# Substitutions in a nanobody against a GntR family regulator

The target is a GntR family DNA-binding transcriptional regulator from Actinomycetes.

Target sequence, possibly a single domain: MPEHCEAALLPVASTTRRDGVIAQIKRAIVLGSLQPGEKLTEARLSSELNVSRPTVREALGQLAQEGLLVQEPYRGLRVASLDDAALLDIAETRMALDMQAVSAILADASGHRMELVLQAWRDFDARAFDPDPLVYHEAHLAFHRSIWAASENYLLMRLWPVTEAHITIALLHDQYTRADPARAHAVHAALIEAFETCDLEQIRAAFTVHTIGSARELVALLAARRAAT

Starting nanobody, numbered sequentially along the chain: EVQLVESGGGLVQPGGSLRLSCVGSGRTDRIALMGWYRQAPGQEPEFLARISSRGRTHYADSVKGRFTISRDLAKSTVYLQMDYLKPEDTAVYYCNALTFDEPDFAWGQGTQVTVSS

Predicted complex (target, then binder):
């Protein structure tokens, strides 16, 4: 009766000023003008973005829900940051999940899953030198998501949103420390060269360099910067 | 580990051509990519071109259409054919390689290219 019919979900409202604030904060994080661990206040952002404090509060709440910001007691709201141990944990966990995807891709005798990987590469390659750092960041993240998607493993795709914020923050830490687009393109090209060998151990070696090796280098660079101060 | 040796640099007039060579030795079976960078005095290194083990190429916009990267499959050698050279192409040109199992590029020692009348 009415409750059965009228209990239907309502359409979600279209884009709002909140969405514009979210985009500007994400852009600032990607560009490095908001650094990992940096404290944010509603008053600062309201002033800088010329937007009401309630709108800013809503945007910050959504970014915290997504994991890009962290609300901590007595420390306020901050851009998410990963310590050395967390960066290594993310890399090791991501490596294990990446290799599960690789195994499923290689097990597909039809070659369809490999073609999905090659398409993901072409999509990334088309944007790998985009001058807009946000476009690059989104393409970079999408490339890694697309490798999991190419596996056609249902659970990996369910896990991606759960891990996405951690992977995003790890990629941004690397980007802030090693801004070198040609090197970044080369290391992703090497992953694809490895995929096309269809040799699990060569692919494993390439992923080890790409994820664990890269994370260890990042941790060493960050430690060196702390020691220099 | 991979060792790289560049050759073919020198002095050339504007509008001229030059061909650089880079010979790899050592663990060349692990090479995924080889490529070229250049660095002028007081400038940051600039990516120019790379070629994969399967022949896929990529070029910087600044040299696209003038520079051609190629390779000799049998010898772990790459070439950079540089045409229509300009004074702003004057730099030290470096070969590099990226292997499947190393995080950093291997680099050659560089070869000087000077474009002047």
């Amino acid at each position: 009766m009415p409750e059965h019919c009228e209990a239907a979900l309502l359409p979600v409202a279209s884009t709002t000023r909140r969405d514009g604030v979210i985009a500007q904060i994400k852009r600032a994080i990607v560009l490095g003008s908001l650094q990992p661990g940096e404290k944010l206040t509603e008053a600062r952002l309201s002033s800088e973005l010329n937007v009401s404090r309630p709108t800013v509060r809503e945007a910050l709440g959504q970014l915290a829900q997504e994991g890009l910001l962290v609300q901590e007691p007595y420390r306020g709201l901050r851009v998410a940051s990963l310590d050395d141990a967390a960066l290594l944990d993310i890399a090791e966990t991501r490596m294990a999940l990446d290799m599960q995807a690789v195994s499923a891709i290689l097990a597909d005798a039809s070659g369809h899953r490999m073609e999905l990987v090659l398409q993901a590469w072409r999509d990334f390659d088309a944007r790998a030198f985009d001058p807009d750092p946000l476009v690059y960041h989104e393409a970079h993240l999408a490339f890694h998501r697309s490798i999991w998607a190419a596996s056609e493993n249902y659970l990996l795709m369910r896990l991606w949103p759960v891990t996405e914020a951690h992977i995003t923050i790890a990629l941004l830490h690397d980007q802030y420390t090693r801004a070198d687009p040609a090197r970044a393109h080369a290391v992703h090209a090497a992953l694809i060269e490895a995929f096309e060998t269809c040799d699990l151990e060569q692919i494993r070696a390439a992923f080890t360099v790409h994820t664990i090796g890269s994370a260890r280098e990042l941790v060493a660079l960050l430690a060196a910067r702390r020691a220099a101060t | 580990e991979v060792q790289l040796v560049e050759s073919g640099g020198g002095l050339v007039q504007p509008g001229g051509s030059l061909r650089l060579s880079c010979v790899g030795s050592g663990r060349t079976d692990r090479i995924a990519l080889m490529g070229w960078y250049r660095q002028a005095p007081g400038q940051e290194p600039e990516f120019l071109a790379r070629i994969s083990s399967r022949g896929r190429t990529h070029y910087a916009d600044s040299v696209k259409g003038r520079f051609t990267i190629s390779r000799d499959l049998a010898k772990s050698t790459v070439y950079l054919q540089m045409d229509y050279l300009k004074p702003e192409d004057t730099a030290v040109y470096y070969c590099n390689a990226l292997t499947f199992d190393e995080p950093d590029f291997a680099w050659g020692q560089g070869t000087q290219v000077t474009v002047s009348s």

All structures and binding changes described here are computed predictions, not measurements.

## Step 1: F100M

The binder's Phe100, in CDR3, rests against target Glu193 and Ala194. In this binder, F100M is predicted to leave binding about the same. Methionine keeps both contacts and reaches target Thr197, while binder Asp104 and Phe105 lose their contacts with target Arg183. These changes may cancel, and the starting design remains the running best.

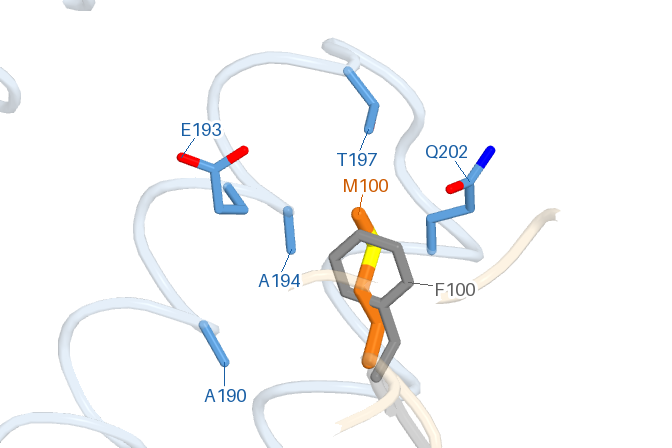
F100M, with the old side chain gray, the new one orange, and target residues including Glu193, Ala194 and Thr197 blue. These views use one predicted model apiece and draw its polar contacts as dashes; the description keeps to bonds found in a majority of the models.

## Step 2: H58N

Framework His58 lies against target Phe129 and His185. H58N yields what is modelled as a looser binder and is dropped. Asparagine only grazes target Asp125 and His185, suggesting that this small polar side chain cannot replace the packing against the two rings.

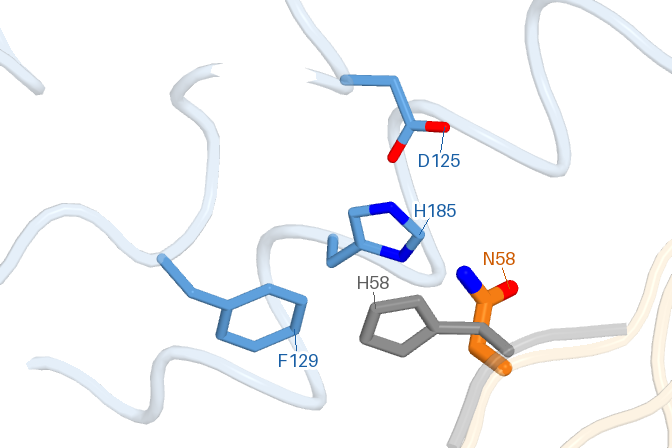
H58N beside target Asp125, Phe129 and His185.

## Step 3: S53R

Ser53, in CDR2, hydrogen-bonds to target Glu193. The predicted interface for S53R is better than that of the running best, and the substitution is kept. Arginine only brushes Glu193, but binder Arg54 gains packing there and binder Leu98 meets target Ala190, while binder Asp104 loses its salt bridge to target Arg183. Added positive charge near an acidic residue may help, as may the adjusted packing.

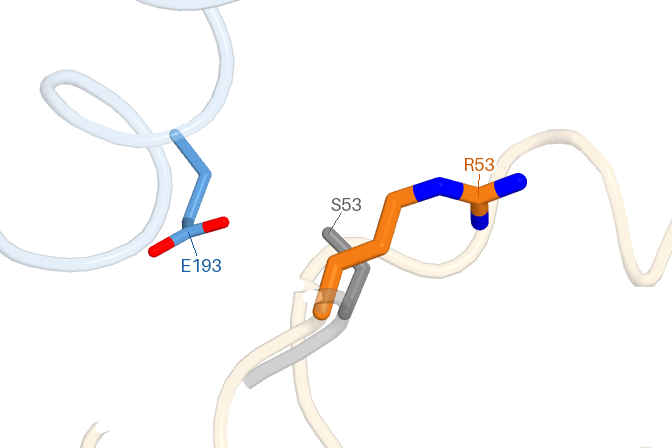
S53R beside target Glu193.

## Step 4: L98F

Leu98, in CDR3, covers target Ala186, Val187 and Ala190. L98F reduces predicted binding, so leucine stays. Phenylalanine touches the same residues and CDR3 gains polar contacts, but binder Leu33 and Arg54 lose packing against target Ala190 and Glu193, respectively. The bulkier ring may shift how the nanobody sits on this helix.

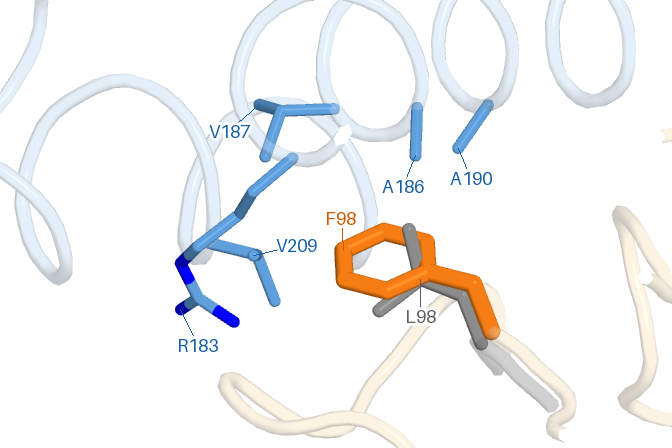
L98F with target residues including Ala186, Val187 and Ala190.

## Step 5: H58I

Framework His58 still leans on target Phe129 and His185. H58I yields a binder expected to match the running best and is not adopted. Isoleucine preserves both contacts, although binder Arg54 loses packing against target Glu193. Taken with H58N, this suggests that packing matters more here than polarity.

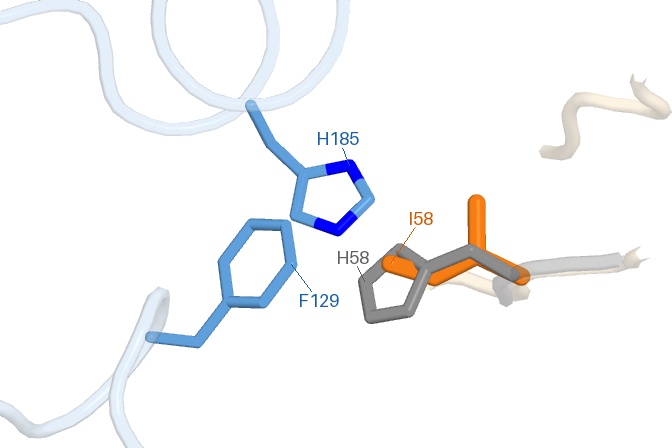
H58I beside target Phe129 and His185.

## Step 6: D101M

Asp101, in CDR3, makes only glancing contact with target Ala205 and Val209. The computed interface for D101M is far worse than that of the running best, and aspartate is retained. The variant cannot be placed on the target with confidence, and the faint original contacts do not explain so large a loss.

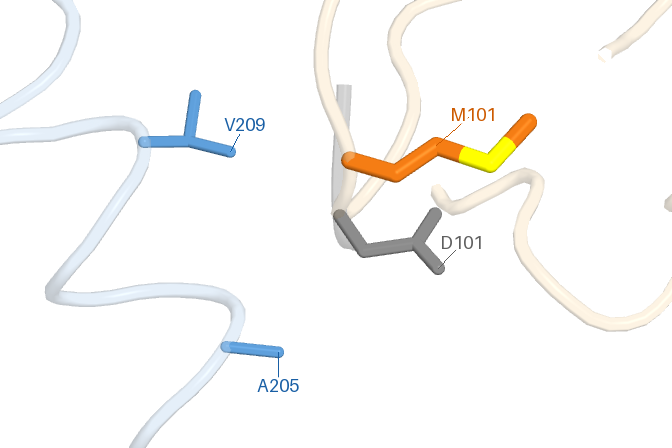
D101M with target Ala205 and Val209.

## Step 7: L33V

Leu33, in CDR1, spans target Ala186, Ala189 and Ala190. L33V does not appreciably alter predicted binding, and the running best stands. Valine reaches only Ala189, but framework Tyr37, Phe47 and His58 gain contacts with target Ala182, Phe129 and Asp125, respectively, which may compensate.

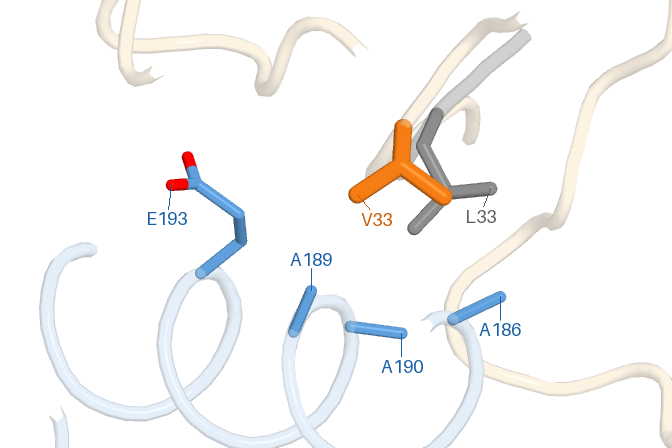
L33V near target Ala186, Ala189, Ala190 and Glu193.

## Step 8: R56K

Arg56, in CDR2, forms salt bridges with target Glu193 and Glu196. R56K is predicted to yield a looser binder and is set aside. Lysine keeps the charge but makes no lasting contact. Arginine's longer reach and broad guanidinium group probably let it bridge both carboxylates.

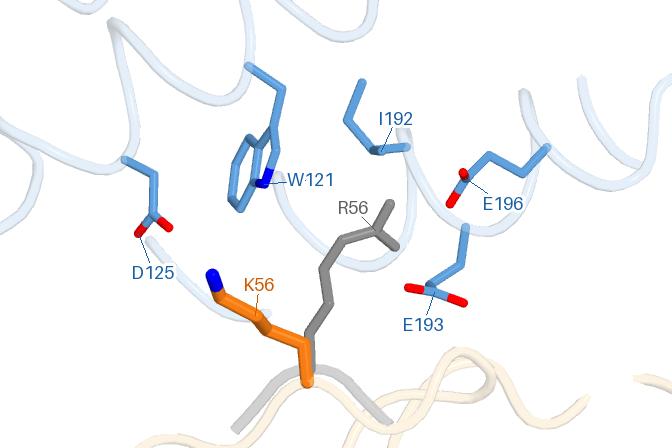
R56K with target residues including Glu193 and Glu196.

## Step 9: D29S

Asp29, in CDR1, has no stable contact with the target. The modelled interface for D29S is about equal to that of the running best, which is unchanged. Serine finds no partner either, so this position probably contributes little directly.

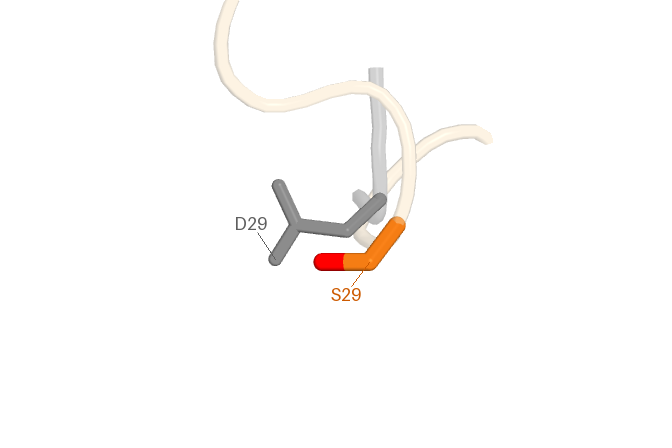
D29S, with no target residue close enough to be drawn.

## Step 10: F100L

The ring of binder Phe100 lies against target Glu193 and Ala194. F100L lowers predicted binding and is discarded. Leucine keeps Ala194 and gains a backbone hydrogen bond with target Ala206, but loses Glu193. Its short, branched side chain may cover less of the helix than phenylalanine or methionine can.

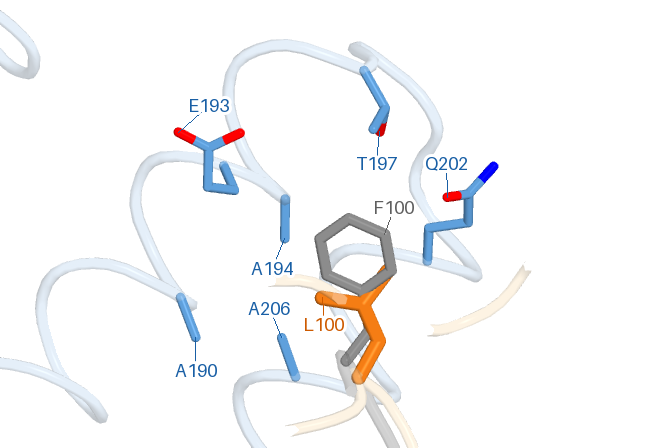
F100L with target residues including Glu193, Ala194 and Ala206.

## Step 11: F100W

Binder Phe100, still on target Glu193 and Ala194, now becomes tryptophan. F100W yields a binder predicted to be tighter and joins S53R in the running best. Tryptophan keeps both contacts, adds target Ala190, Thr197 and Ala206, and hydrogen-bonds to target Gln202. The indole probably suits this site because it offers both a broad surface and a hydrogen-bond donor.

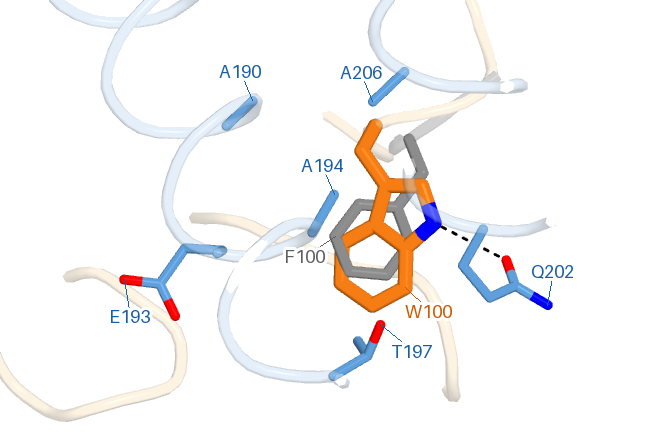
F100W among target Ala190, Glu193, Ala194, Thr197, Gln202 and Ala206.

## Step 12: R54S

Arg54, in CDR2, lies along target Glu193 and Glu196. Its backbone hydrogen-bonds to Glu193, and it engages both the carboxylate and the backbone of Glu196. The predicted interface for R54S is better than that of the running best, so serine is carried forward.

Serine gives up Glu196 but keeps the backbone bond to Glu193 and adds a side-chain bond to it. Binder Arg30 gains packing against target Gln202, while framework Phe47 and Arg50 lose target Ala182. A compact hydroxyl may secure Glu193 at less cost in flexibility than a long side chain.

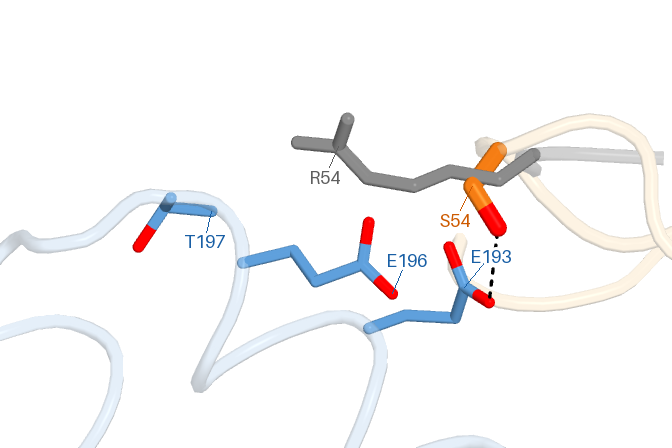
R54S beside target Glu193, Glu196 and Thr197.

## Step 13: S52K

Ser52, in CDR2, sits against target Glu193 and hydrogen-bonds to it. S52K weakens computed binding and is not kept. Lysine still touches Glu193 but loses the hydrogen bond, although binder Arg53 gains a backbone bond to that glutamate. A well-placed hydroxyl seems more useful here than a complementary charge.

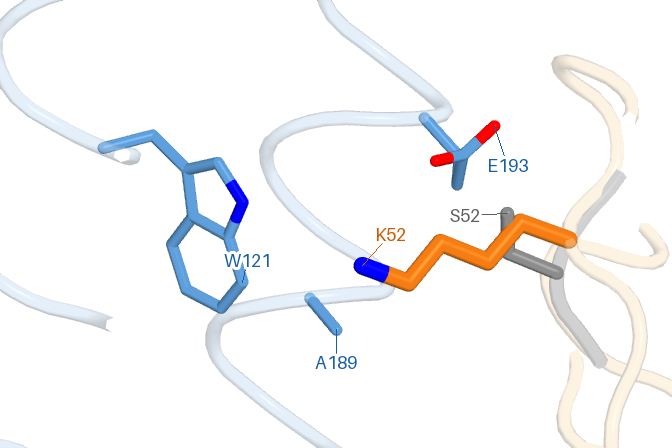
S52K near target Trp121, Ala189 and Glu193.

## Step 14: R50G

Framework Arg50 hydrogen-bonds to target His185 and touches target Ala186. R50G yields a binder expected to be looser, so arginine stays. Glycine makes neither contact, and removing the side chain altogether may leave a gap or make the strand too flexible.

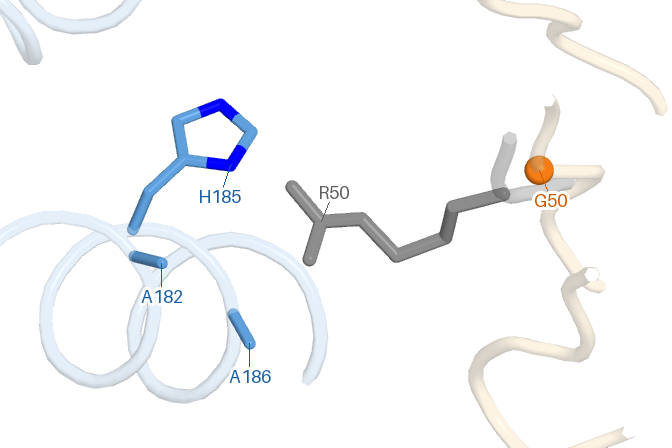
R50G near target Ala182, His185 and Ala186.

## Step 15: R50N

Binder Arg50, with the same contacts to target His185 and Ala186, now becomes asparagine. The predicted interface for R50N roughly equals that of the running best, and it is not adopted. Asparagine also lacks stable contacts, while binder Leu33 gains packing against target Ala190. Lost arginine contacts alone therefore seem insufficient to explain the glycine result.

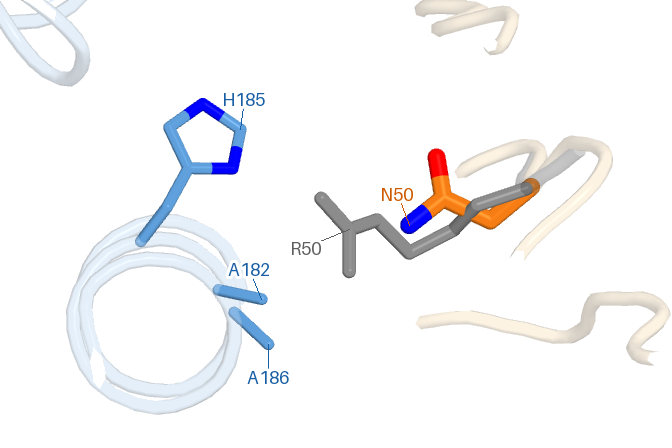
R50N near target Ala182, His185 and Ala186.

## What this target wants from a binder

The overall best design is S53R/R54S/F100W, whose interface is confidently modelled and predicted to be far better than that of the start.

Final sequence: EVQLVESGGGLVQPGGSLRLSCVGSGRTDRIALMGWYRQAPGQEPEFLARISRSGRTHYADSVKGRFTISRDLAKSTVYLQMDYLKPEDTAVYYCNALTWDEPDFAWGQGTQVTVSS

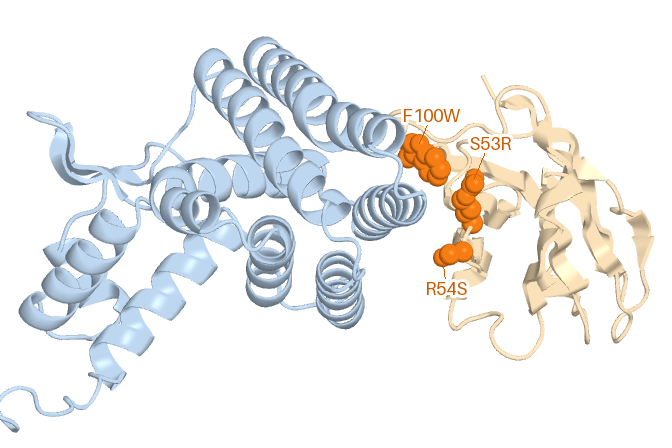
The final complex, with the target pale blue, the binder pale orange and the S53R/R54S/F100W side chains as orange spheres.

The predictions favor nonpolar cover for the alanine-rich helix face from target Ala186 to Ala194, supplied by binder Ala32, Leu33, Leu98, Trp100 and Phe105. Size must suit the position: tryptophan does best at 100, where it joins binder Arg30 in bonding to target Gln202, whereas leucine does better than phenylalanine at 98. Binder position 58 accepts histidine or isoleucine, and 33 tolerates valine.

Around target Glu193 and Glu196, the predictions favor precisely placed hydrogen-bond donors: serines at binder positions 52 and 54, and an arginine at 56 that bridges both acids. Arginine is also preferred to serine at 53, despite little direct contact. They disfavor lysine at 52 or 56, glycine at 50, asparagine at 58, leucine at 100 and, most strongly, methionine in place of binder Asp101.